# Nanobody recognition of a cyclin-dependent kinases regulatory subunit

The target is a eukaryotic cyclin-dependent kinases regulatory subunit, a small protein that associates with cell-cycle kinases.

Target sequence: MGEDEGSKQIYYSDKYFDEQYEYRHVTLPRELLKQVPKTHLMSEEEWRSLGVQQSLGWVHYMIHEPEPHILLFRRPLSKDEQK

The binder is a 124-residue nanobody.

Starting sequence: QVQLVESGGGLVQAGGSLRLSCAASRYTSSVNVMAWFRRAPGKEREFVAAIHLPAGFTYYADSVKGRFTISRDHAKNTVSLQMNSLRPEDTAVYYCAIWRARLGRFGVEEAEYWGQGTRVTVSA

Predicted complex (target, then binder):
């Protein structure tokens, strides 16, 4: 167990919904800003490498350029949830 | 294909208010960002305001902060721009736009669809 000095508080928003998707945004510590890609959407492997921990199926679907450390995620609702 | 319909433009005296609306029709996927741009006579289109529809984040050009408010209507893919404390330099054709790929840098070339515009004239 290395040092805990690099422990960063990652904020996970509550979920919100439209008819097709559930959504969440995740706010990284400002210190990670330089590591956030500015020109492409991150793969699951990429955003997990930044320390984001969430269940499967979340897609980084839009870059929030004014505050790029706020990561915008969505995943499809199940058929039962899409009513 | 998507069509954008702006409404609410008109003539108003300086210090007055107008409320613009923009609705997207024939939509086949979720719209993530709707934005307003404007073009004053002899100038290029400039960003005014945007809203990220799922999250509710709003963004404003410095020239309109505190005076303009963008908000979503409960109607699907409809946004309004409340313009208060209007000045003659706010005179322009106001365009609604849809922005899919990213929320931030609001260059004209990054918008996916444009409306035909609604004219706002602010008299001295």
């Amino acid at each position: 167990m290395g040092e805990d000095e690099g422990s960063k508080q990652i904020y996970y928003s509550d979920k919100y919904f439209d008819e097709q998707y559930e959504y969440r945004h995740v706010t990284l510590p400002r210190e990670l800003l330089k590591q956030v890609p500015k020109t492409h959407l991150m793969s699951e492997e990429e955003w997990r490498s930044l320390g984001v921990q969430q269940s499967l199926g979340w897609v980084h679907y839009m870059i929030h350029e004014p505050e790029p450390h706020i990561l915008l995620f969505r995943r499809p609702l199940s058929k039962d949830e899409q009513k | 294909q998507v069509q954008l319909v702006e409404s609410g433009g008109g003539l108003v005296q300086a210090g007055g208010s107008l409320r613009l609306s923009c609705a997207a029709s024939r939509y086949t996927s979720s719209v993530n960002v709707m934005a307003w741009f404007r073009r004053a006579p002899g100038k290029e289109r400039e960003f005014v305001a945007a809203i990220h529809l799922p999250a509710g984040f709003t963004y404003y050009a410095d020239s309109v902060k505190g005076r303009f408010t963008i908000s979503r209507d409960h109607a699907k893919n409809t946004v309004s721009l409340q313009m208060n404390s209007l000045r003659p330099e706010d005179t322009a054709v106001y365009y609604c736009a849809i922005w899919r790929a990213r929320l931030g840098r609001f260059g004209v070339e990054e918008a996916e669809y444009w409306g035909q515009g609604t004219r706002v004239t602010v008299s001295a």

The site on the target combines strand residues Y21, Y23, H25, I70, L72 and R74 with loop residues Y16, D18, Q20 and the stretch from Y61 to P66. All three of the nanobody's binding loops, CDR1, CDR2 and CDR3, reach it. Numbering is sequential along each chain and follows no antibody scheme.

All structures and binding outcomes here are computer predictions, not measurements. Each variant is made from and compared with the incumbent, the best design so far.

## P54->I and L103->G

Binder P54 in CDR2 rests against target Y16 and Y23. Binder L103 in CDR3 contacts target M62 and H64 and shares a backbone hydrogen bond with I63. The variant is predicted to underperform the incumbent. No reliable binding pose emerges, so contacts cannot explain the decline.

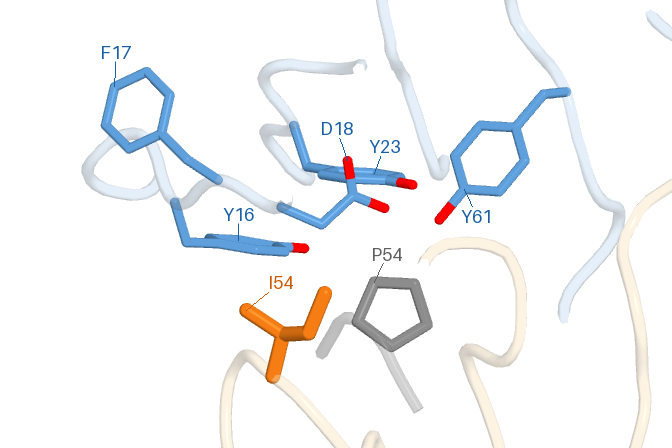
P54->I near target Y16 and Y23, with the old side chain gray, the new one orange and target residues blue. Here and below, any dashes link polar atoms that lie close in one sampled model; some don't hold up in repeat predictions, and the text doesn't count them.

## P54->Y and A55->V

Both original CDR2 residues lie against target Y16, and the proline also meets Y23. Calculations indicate that these substitutions disfavor complex formation. The variant cannot be placed with confidence; larger side chains may crowd the target's tyrosines.

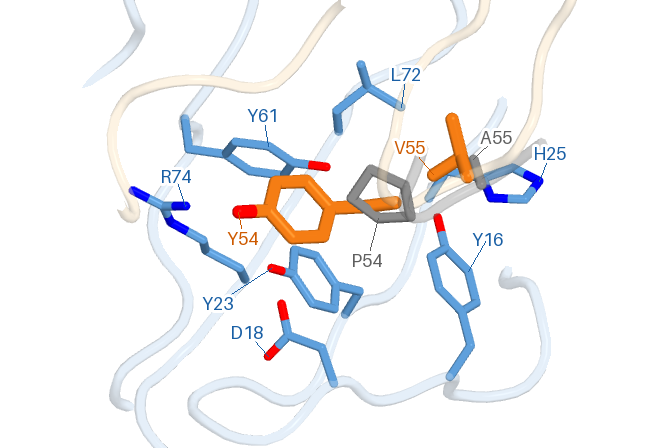
P54->Y and A55->V, overlaid on the earlier pose beside target Y16 and Y23.

## N32->L and A101->G

Binder N32 in CDR1 contacts target Y61 and M62, while A101 in CDR3 only grazes M62. With these substitutions, predicted affinity rises sharply, and both pass into the new incumbent.

Binder L32 keeps the asparagine's partners and adds target Y23. The backbones of binder T28 and S30 gain hydrogen bonds to target Q20, and binder K76 forms a salt bridge with target E19. Leucine probably suits this tyrosine and methionine surface better than an amide that must shed water. Glycine may also help CDR3 settle, so neither earns sole credit.

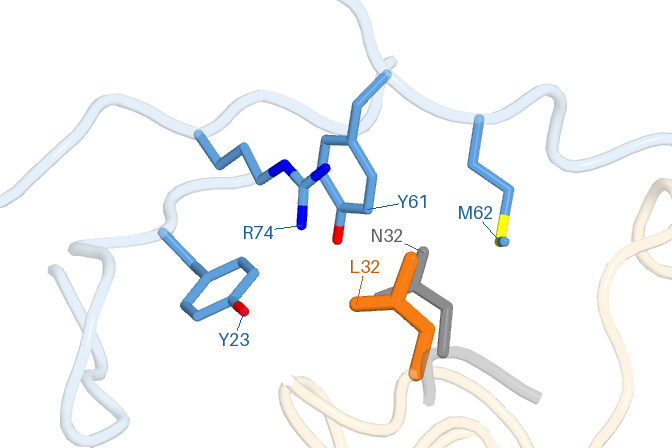
N32->L among target Y23, Y61, M62 and R74.

## S29->N and L103->E

Binder S29 in CDR1 brushes target Q20. Binder L103 contacts target M62 and H64, its backbone now paired with both I63 and E65. Introducing these substitutions greatly decreases predicted affinity.

The pose shifts: binder E103 abandons those partners for target L41, and N29 has no lasting contact. The backbone bonds to target Q20 also go. A carboxylate is probably costly to bury where leucine sat.

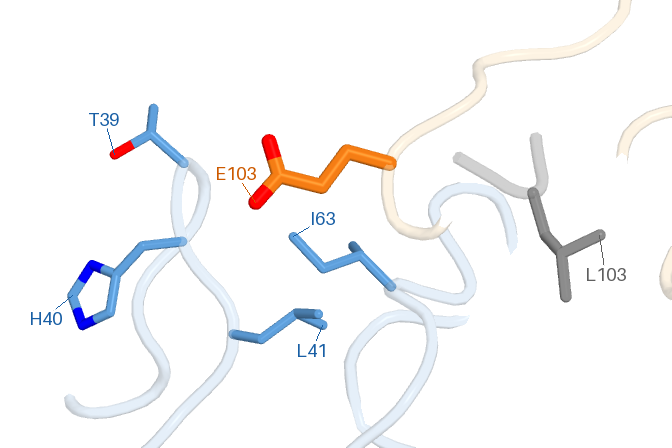
L103->E near target L41 and I63, with the old binder overlaid on the new pose.

## P54->I and L103->G, with L32 and G101 in place

This pair again replaces the proline against target Y16 and Y23 and the leucine against target M62 and H64. Its computed effect on binding is strongly negative. No dependable pose results. Glycine may sacrifice packing and loosen the paired backbone, while isoleucine may reshape CDR2.

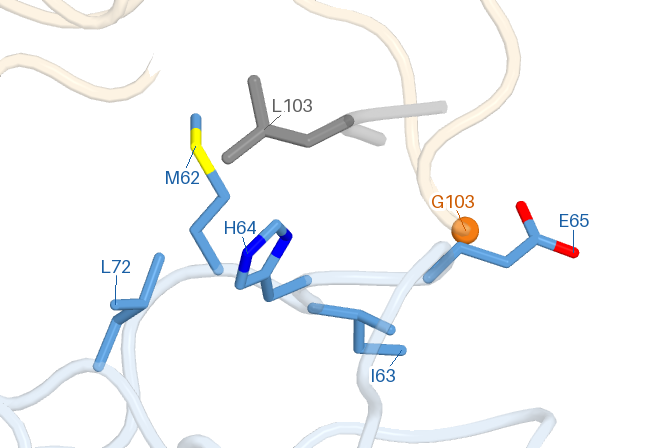
L103->G, overlaid on the earlier pose beside target M62, I63, H64 and E65.

## L32->N and R102->G

Binder L32 sits against target Y23, Y61 and M62. R102 in CDR3 contacts target E65 and hydrogen-bonds to the backbone of target K38. These substitutions greatly weaken modelled binding.

Binder N32 trades the packing for a hydrogen bond to target R74, and G102 holds no steady contact. Nearby, binder L103 loses target H64 and binder R105 loses target E65. The new polar bond apparently cannot repay these losses.

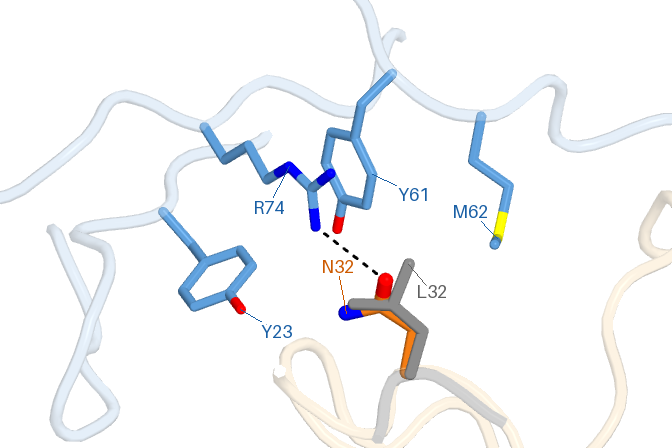
L32->N beside target Y23, Y61, M62 and R74.

## Y59->E and R105->G

Binder Y59 in CDR2 lies against target H64 and P66, hydrogen-bonding to the histidine, and R105 in CDR3 contacts target E65. The variant is predicted to perform about like the incumbent, which stays.

Binder E59 retains only target P66, while the backbone of G105 hydrogen-bonds to target E65. Neither original side chain seems essential, although new packing of binder F57 against target L72 may compensate.

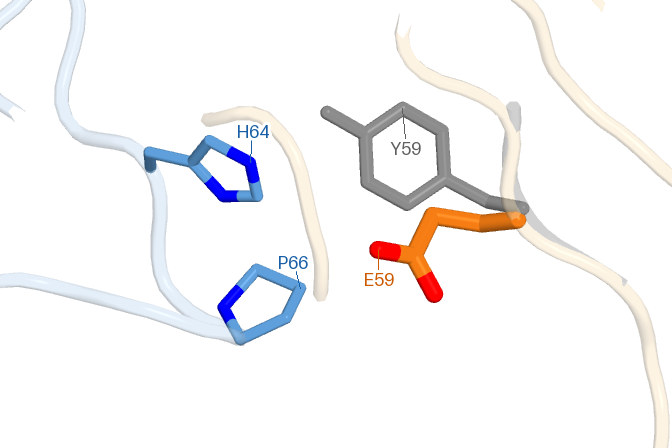
Y59->E beside target H64 and P66.

## S29->T and A55->L

Binder S29 lightly touches target Q20, and binder A55 abuts target Y16. Calculations indicate that the substitutions strongly disfavor complex formation. The pose is uncertain, but leucine may be too large for the space that alanine's methyl group occupies.

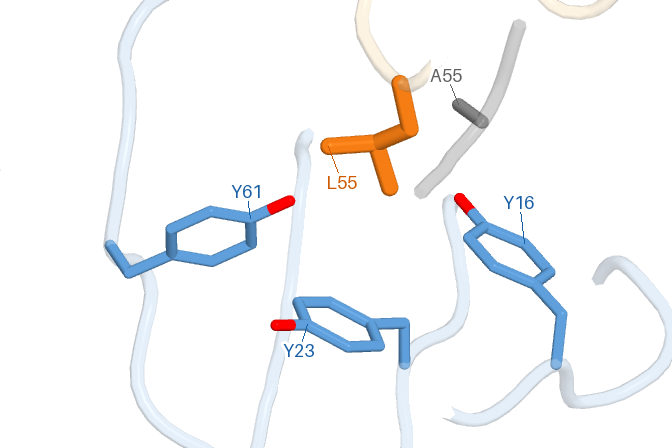
A55->L near target Y16, Y23 and Y61.

## L32->I and R102->G

The binder's leucine contacts target Y23, Y61 and M62, and its arginine reaches target K38 and E65. With these substitutions, predicted affinity falls.

Binder I32 keeps target Y23 and M62 but misses Y61, and G102 merely skims target I63. The decline is smaller than when R102->G accompanies L32->N, suggesting that position 32 prefers a hydrocarbon to an amide.

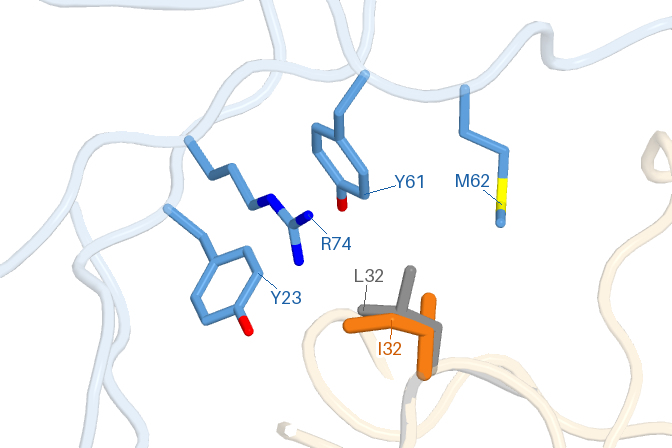
L32->I among target Y23, Y61 and M62.

## F57->N and L103->Y

Binder F57 in CDR2 covers target H25 and H64, while binder L103 meets target M62 and H64. Introducing the pair sharply decreases expected affinity. Without a trustworthy pose, the cause remains open: asparagine removes an aromatic surface, and tyrosine adds a hydroxyl that may lack a partner.

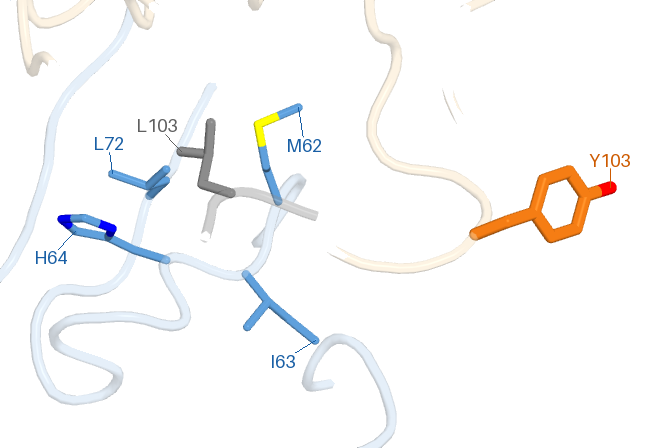
L103->Y, overlaid on the earlier pose near target M62, H64 and L72.

## L32->E and H52->L

Binder L32 occupies the patch formed by target Y23, Y61 and M62, and H52 in CDR2 hydrogen-bonds to that same Y61. The predicted effect on binding is strongly negative.

Binder E32 keeps target M62 and forms a salt bridge with R74 but leaves both tyrosines. Binder L52 contacts target L72 and cannot supply the hydrogen bond. The lost packing and polar bond probably outweigh the new ion pair.

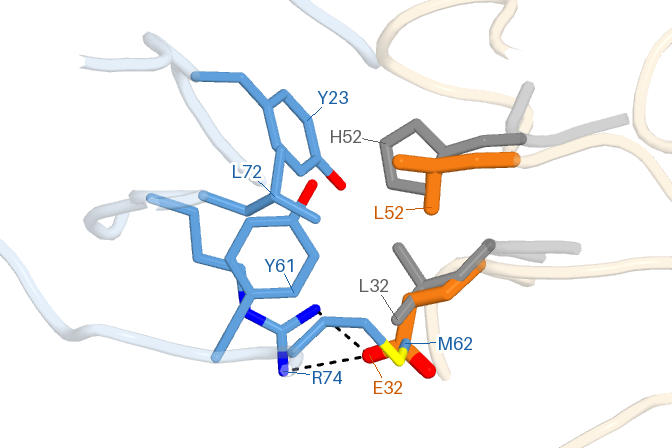
L32->E and H52->L near target Y61, M62, L72 and R74.

## W99->Y and L103->F

In CDR3, W99 has no persistent target contact, whereas L103 touches target M62 and H64 and pairs with the backbone of I63 and E65. These substitutions strengthen predicted binding, and the variant becomes the incumbent.

Binder F103 preserves the backbone pairing and lies against target H64 and P66. Binder H52 regains target L72, although binder L32 loses target Y23 and binder Y59 loses target H64. A flat, nonpolar ring plausibly suits the histidine and proline surface. Y99 makes no steady contact either, but may contribute through loop shape.

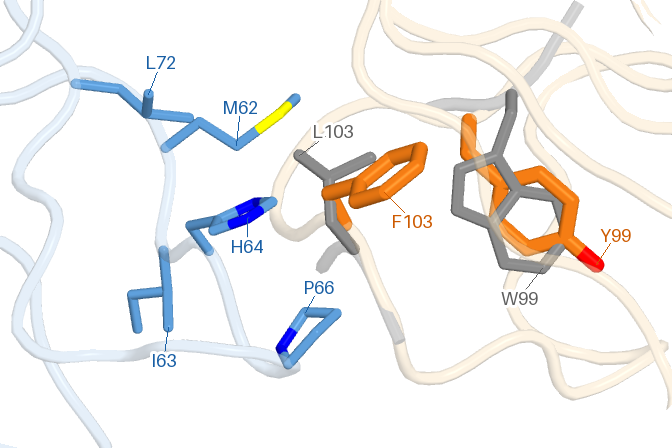
L103->F and W99->Y, shown with target M62, I63, H64 and P66.

## S30->N and R102->Y

Binder S30 in CDR1 hydrogen-bonds to target D18 and Q20. Binder R102 now lies along target I63 and E65, forming a salt bridge with the latter. The variant is predicted to underperform the incumbent.

Binder N30 keeps target D18 but loses Q20. Binder Y102 retains the packing and exchanges the salt bridge for a hydrogen bond to the backbone of target T39. Either altered polar interaction could be responsible.

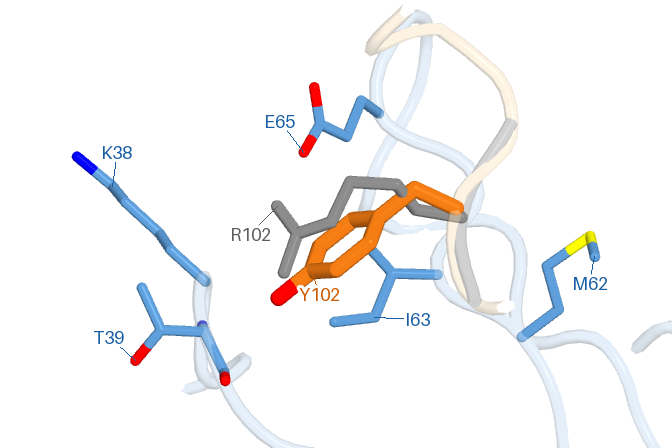
R102->Y beside target T39, I63 and E65.

## R100->L and G101->V

Both original CDR3 residues graze target M62, and the glycine also brushes I63. Calculations indicate that replacing them strongly disfavors complex formation. The same light contacts persist and do not explain the result. Valine may restrict a backbone conformation that glycine permits.

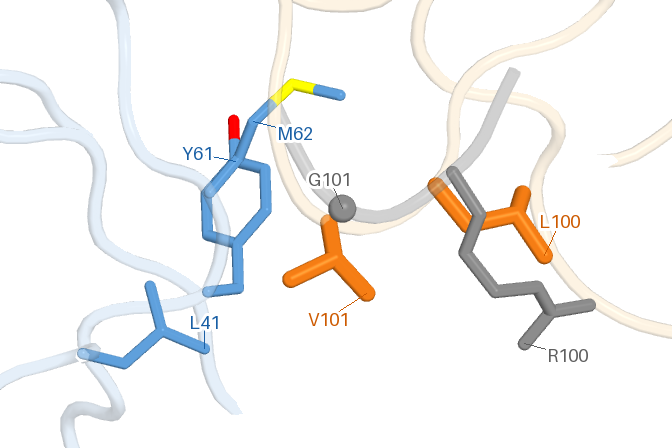
G101->V and R100->L near target L41, Y61 and M62.

## A55->V and G101->A

Binder A55 rests on target Y16, and binder G101 skims target M62 and I63. With these modest enlargements, predicted affinity falls steeply. No convincing pose is found. Since the starting design accommodates A101, crowding at position 55 is a reasonable suspect, though both changes may matter.

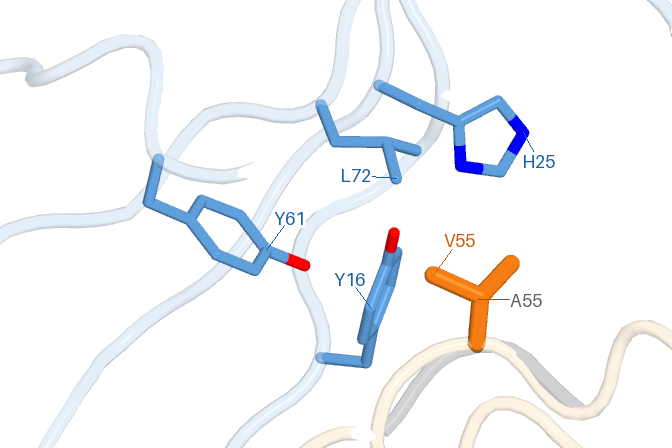
A55->V, overlaid on the earlier pose near target Y16 and H25.

## S30->Y and F103->H

Binder S30 bonds to target D18 and Q20. Binder F103 covers target H64 and P66 while pairing with the neighboring backbone. Introducing these substitutions greatly decreases computed affinity.

Binder Y30 only brushes target R74. Binder H103 hydrogen-bonds to target E65, but the backbone pairing disappears, as do the contacts of binder R102 with target I63 and E65. A polar ring may draw CDR3 out of register while CDR1 also loses its hold.

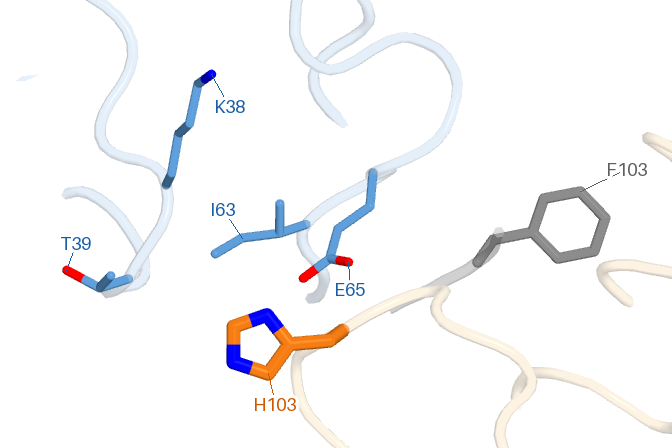
F103->H near target I63 and E65, with the old binder overlaid on the new pose.

## S30->H and A55->F

Rings replace two small binder residues, the serine bonded to target D18 and Q20 and the alanine against target Y16. The substitutions greatly weaken predicted binding.

Binder H30 spreads over target D18, E19 and Q20 without serine's hydrogen bonds, and binder F55 reaches target Y16, Y23, R24 and H25. Broader contact apparently fails to offset the lost bonds or the strain of fitting larger groups.

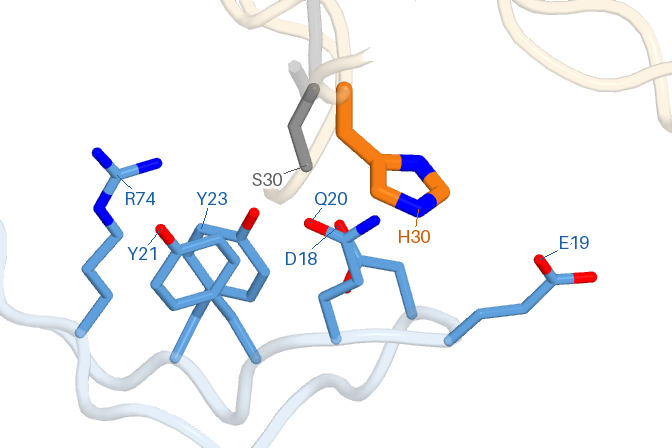
S30->H beside target D18, E19 and Q20.

## F57->P and G104->M

Binder F57 lies against target H25 and H64, while G104 in CDR3 just reaches target E65 and P66. The modelled effect on binding is strongly negative. The pose is unresolved. Proline may cost packing and distort CDR2, and methionine may hinder the turn of CDR3.

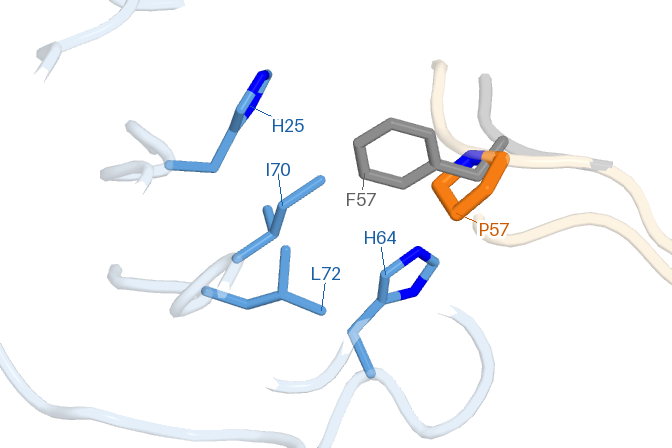
F57->P, overlaid on the earlier pose among target H25, H64, I70 and L72.

## S29->F and R102->N

Binder S29 grazes target Q20, and binder R102 contacts target I63 and forms a salt bridge with E65. The variant is predicted to outperform the incumbent, and both substitutions are kept.

Binder N102 still lies against target I63 and E65, replacing the salt bridge with a hydrogen bond to the I63 backbone. Binder F29 scarcely touches target Q20. Elsewhere, binder L32 regains target Y23, while binder S30 loses a hydrogen bond to target Q20. The short amide may reinforce the adjacent backbone pairing, but an indirect contribution from F29 cannot be excluded.

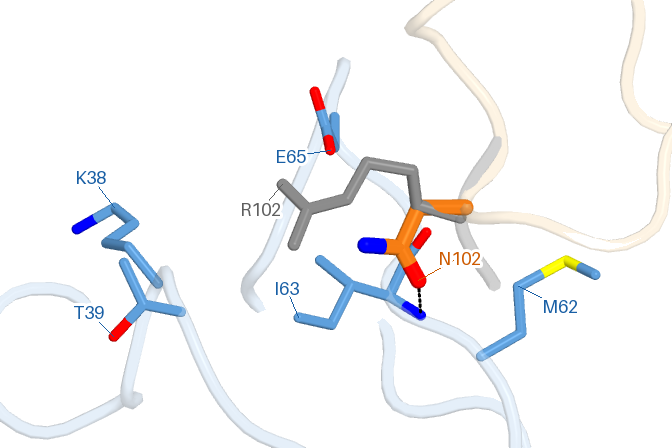
R102->N beside target M62, I63 and E65.

## The resulting design

The best design carries S29->F, N32->L, W99->Y, A101->G, R102->N and L103->F. It is predicted to bind far better than the starting nanobody, and its interface is modelled with confidence.

Final sequence: QVQLVESGGGLVQAGGSLRLSCAASRYTFSVLVMAWFRRAPGKEREFVAAIHLPAGFTYYADSVKGRFTISRDHAKNTVSLQMNSLRPEDTAVYYCAIYRGNFGRFGVEEAEYWGQGTRVTVSA

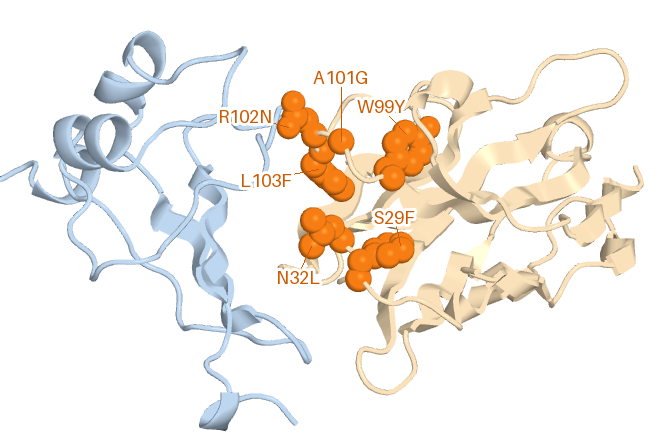
The final complex, with the target pale blue, the binder pale orange and side chains that differ from the start as orange spheres.

## What this target wants from a binder

Because substitutions come in pairs, preferences at single positions are inferences. In CDR3, the predictions favor backbone pairing with target I63 and E65, supported by a nonpolar residue at binder position 103. Leucine serves, and the best design has phenylalanine, preceded by glycine at 101 and asparagine at 102. Variants with glycine, glutamate, tyrosine or histidine at 103 all fare worse.

In CDR1, the predictions favor leucine at 32 against target Y23, Y61 and M62, and a small hydrogen-bonding serine at 30 facing target D18. In CDR2, they favor keeping H52 bonded to target Y61, compact P54 and A55 against target Y16, and aromatic F57 over target H25, H64, I70 and L72. Binder positions 59 and 105 appear more tolerant.

The changes to avoid, according to these predictions, are added bulk at binder positions 30, 54, 55 and 101, negative charge at 32 or 103, and removal of the side chain at 102. An added salt bridge or a wider footprint does not by itself improve predicted binding.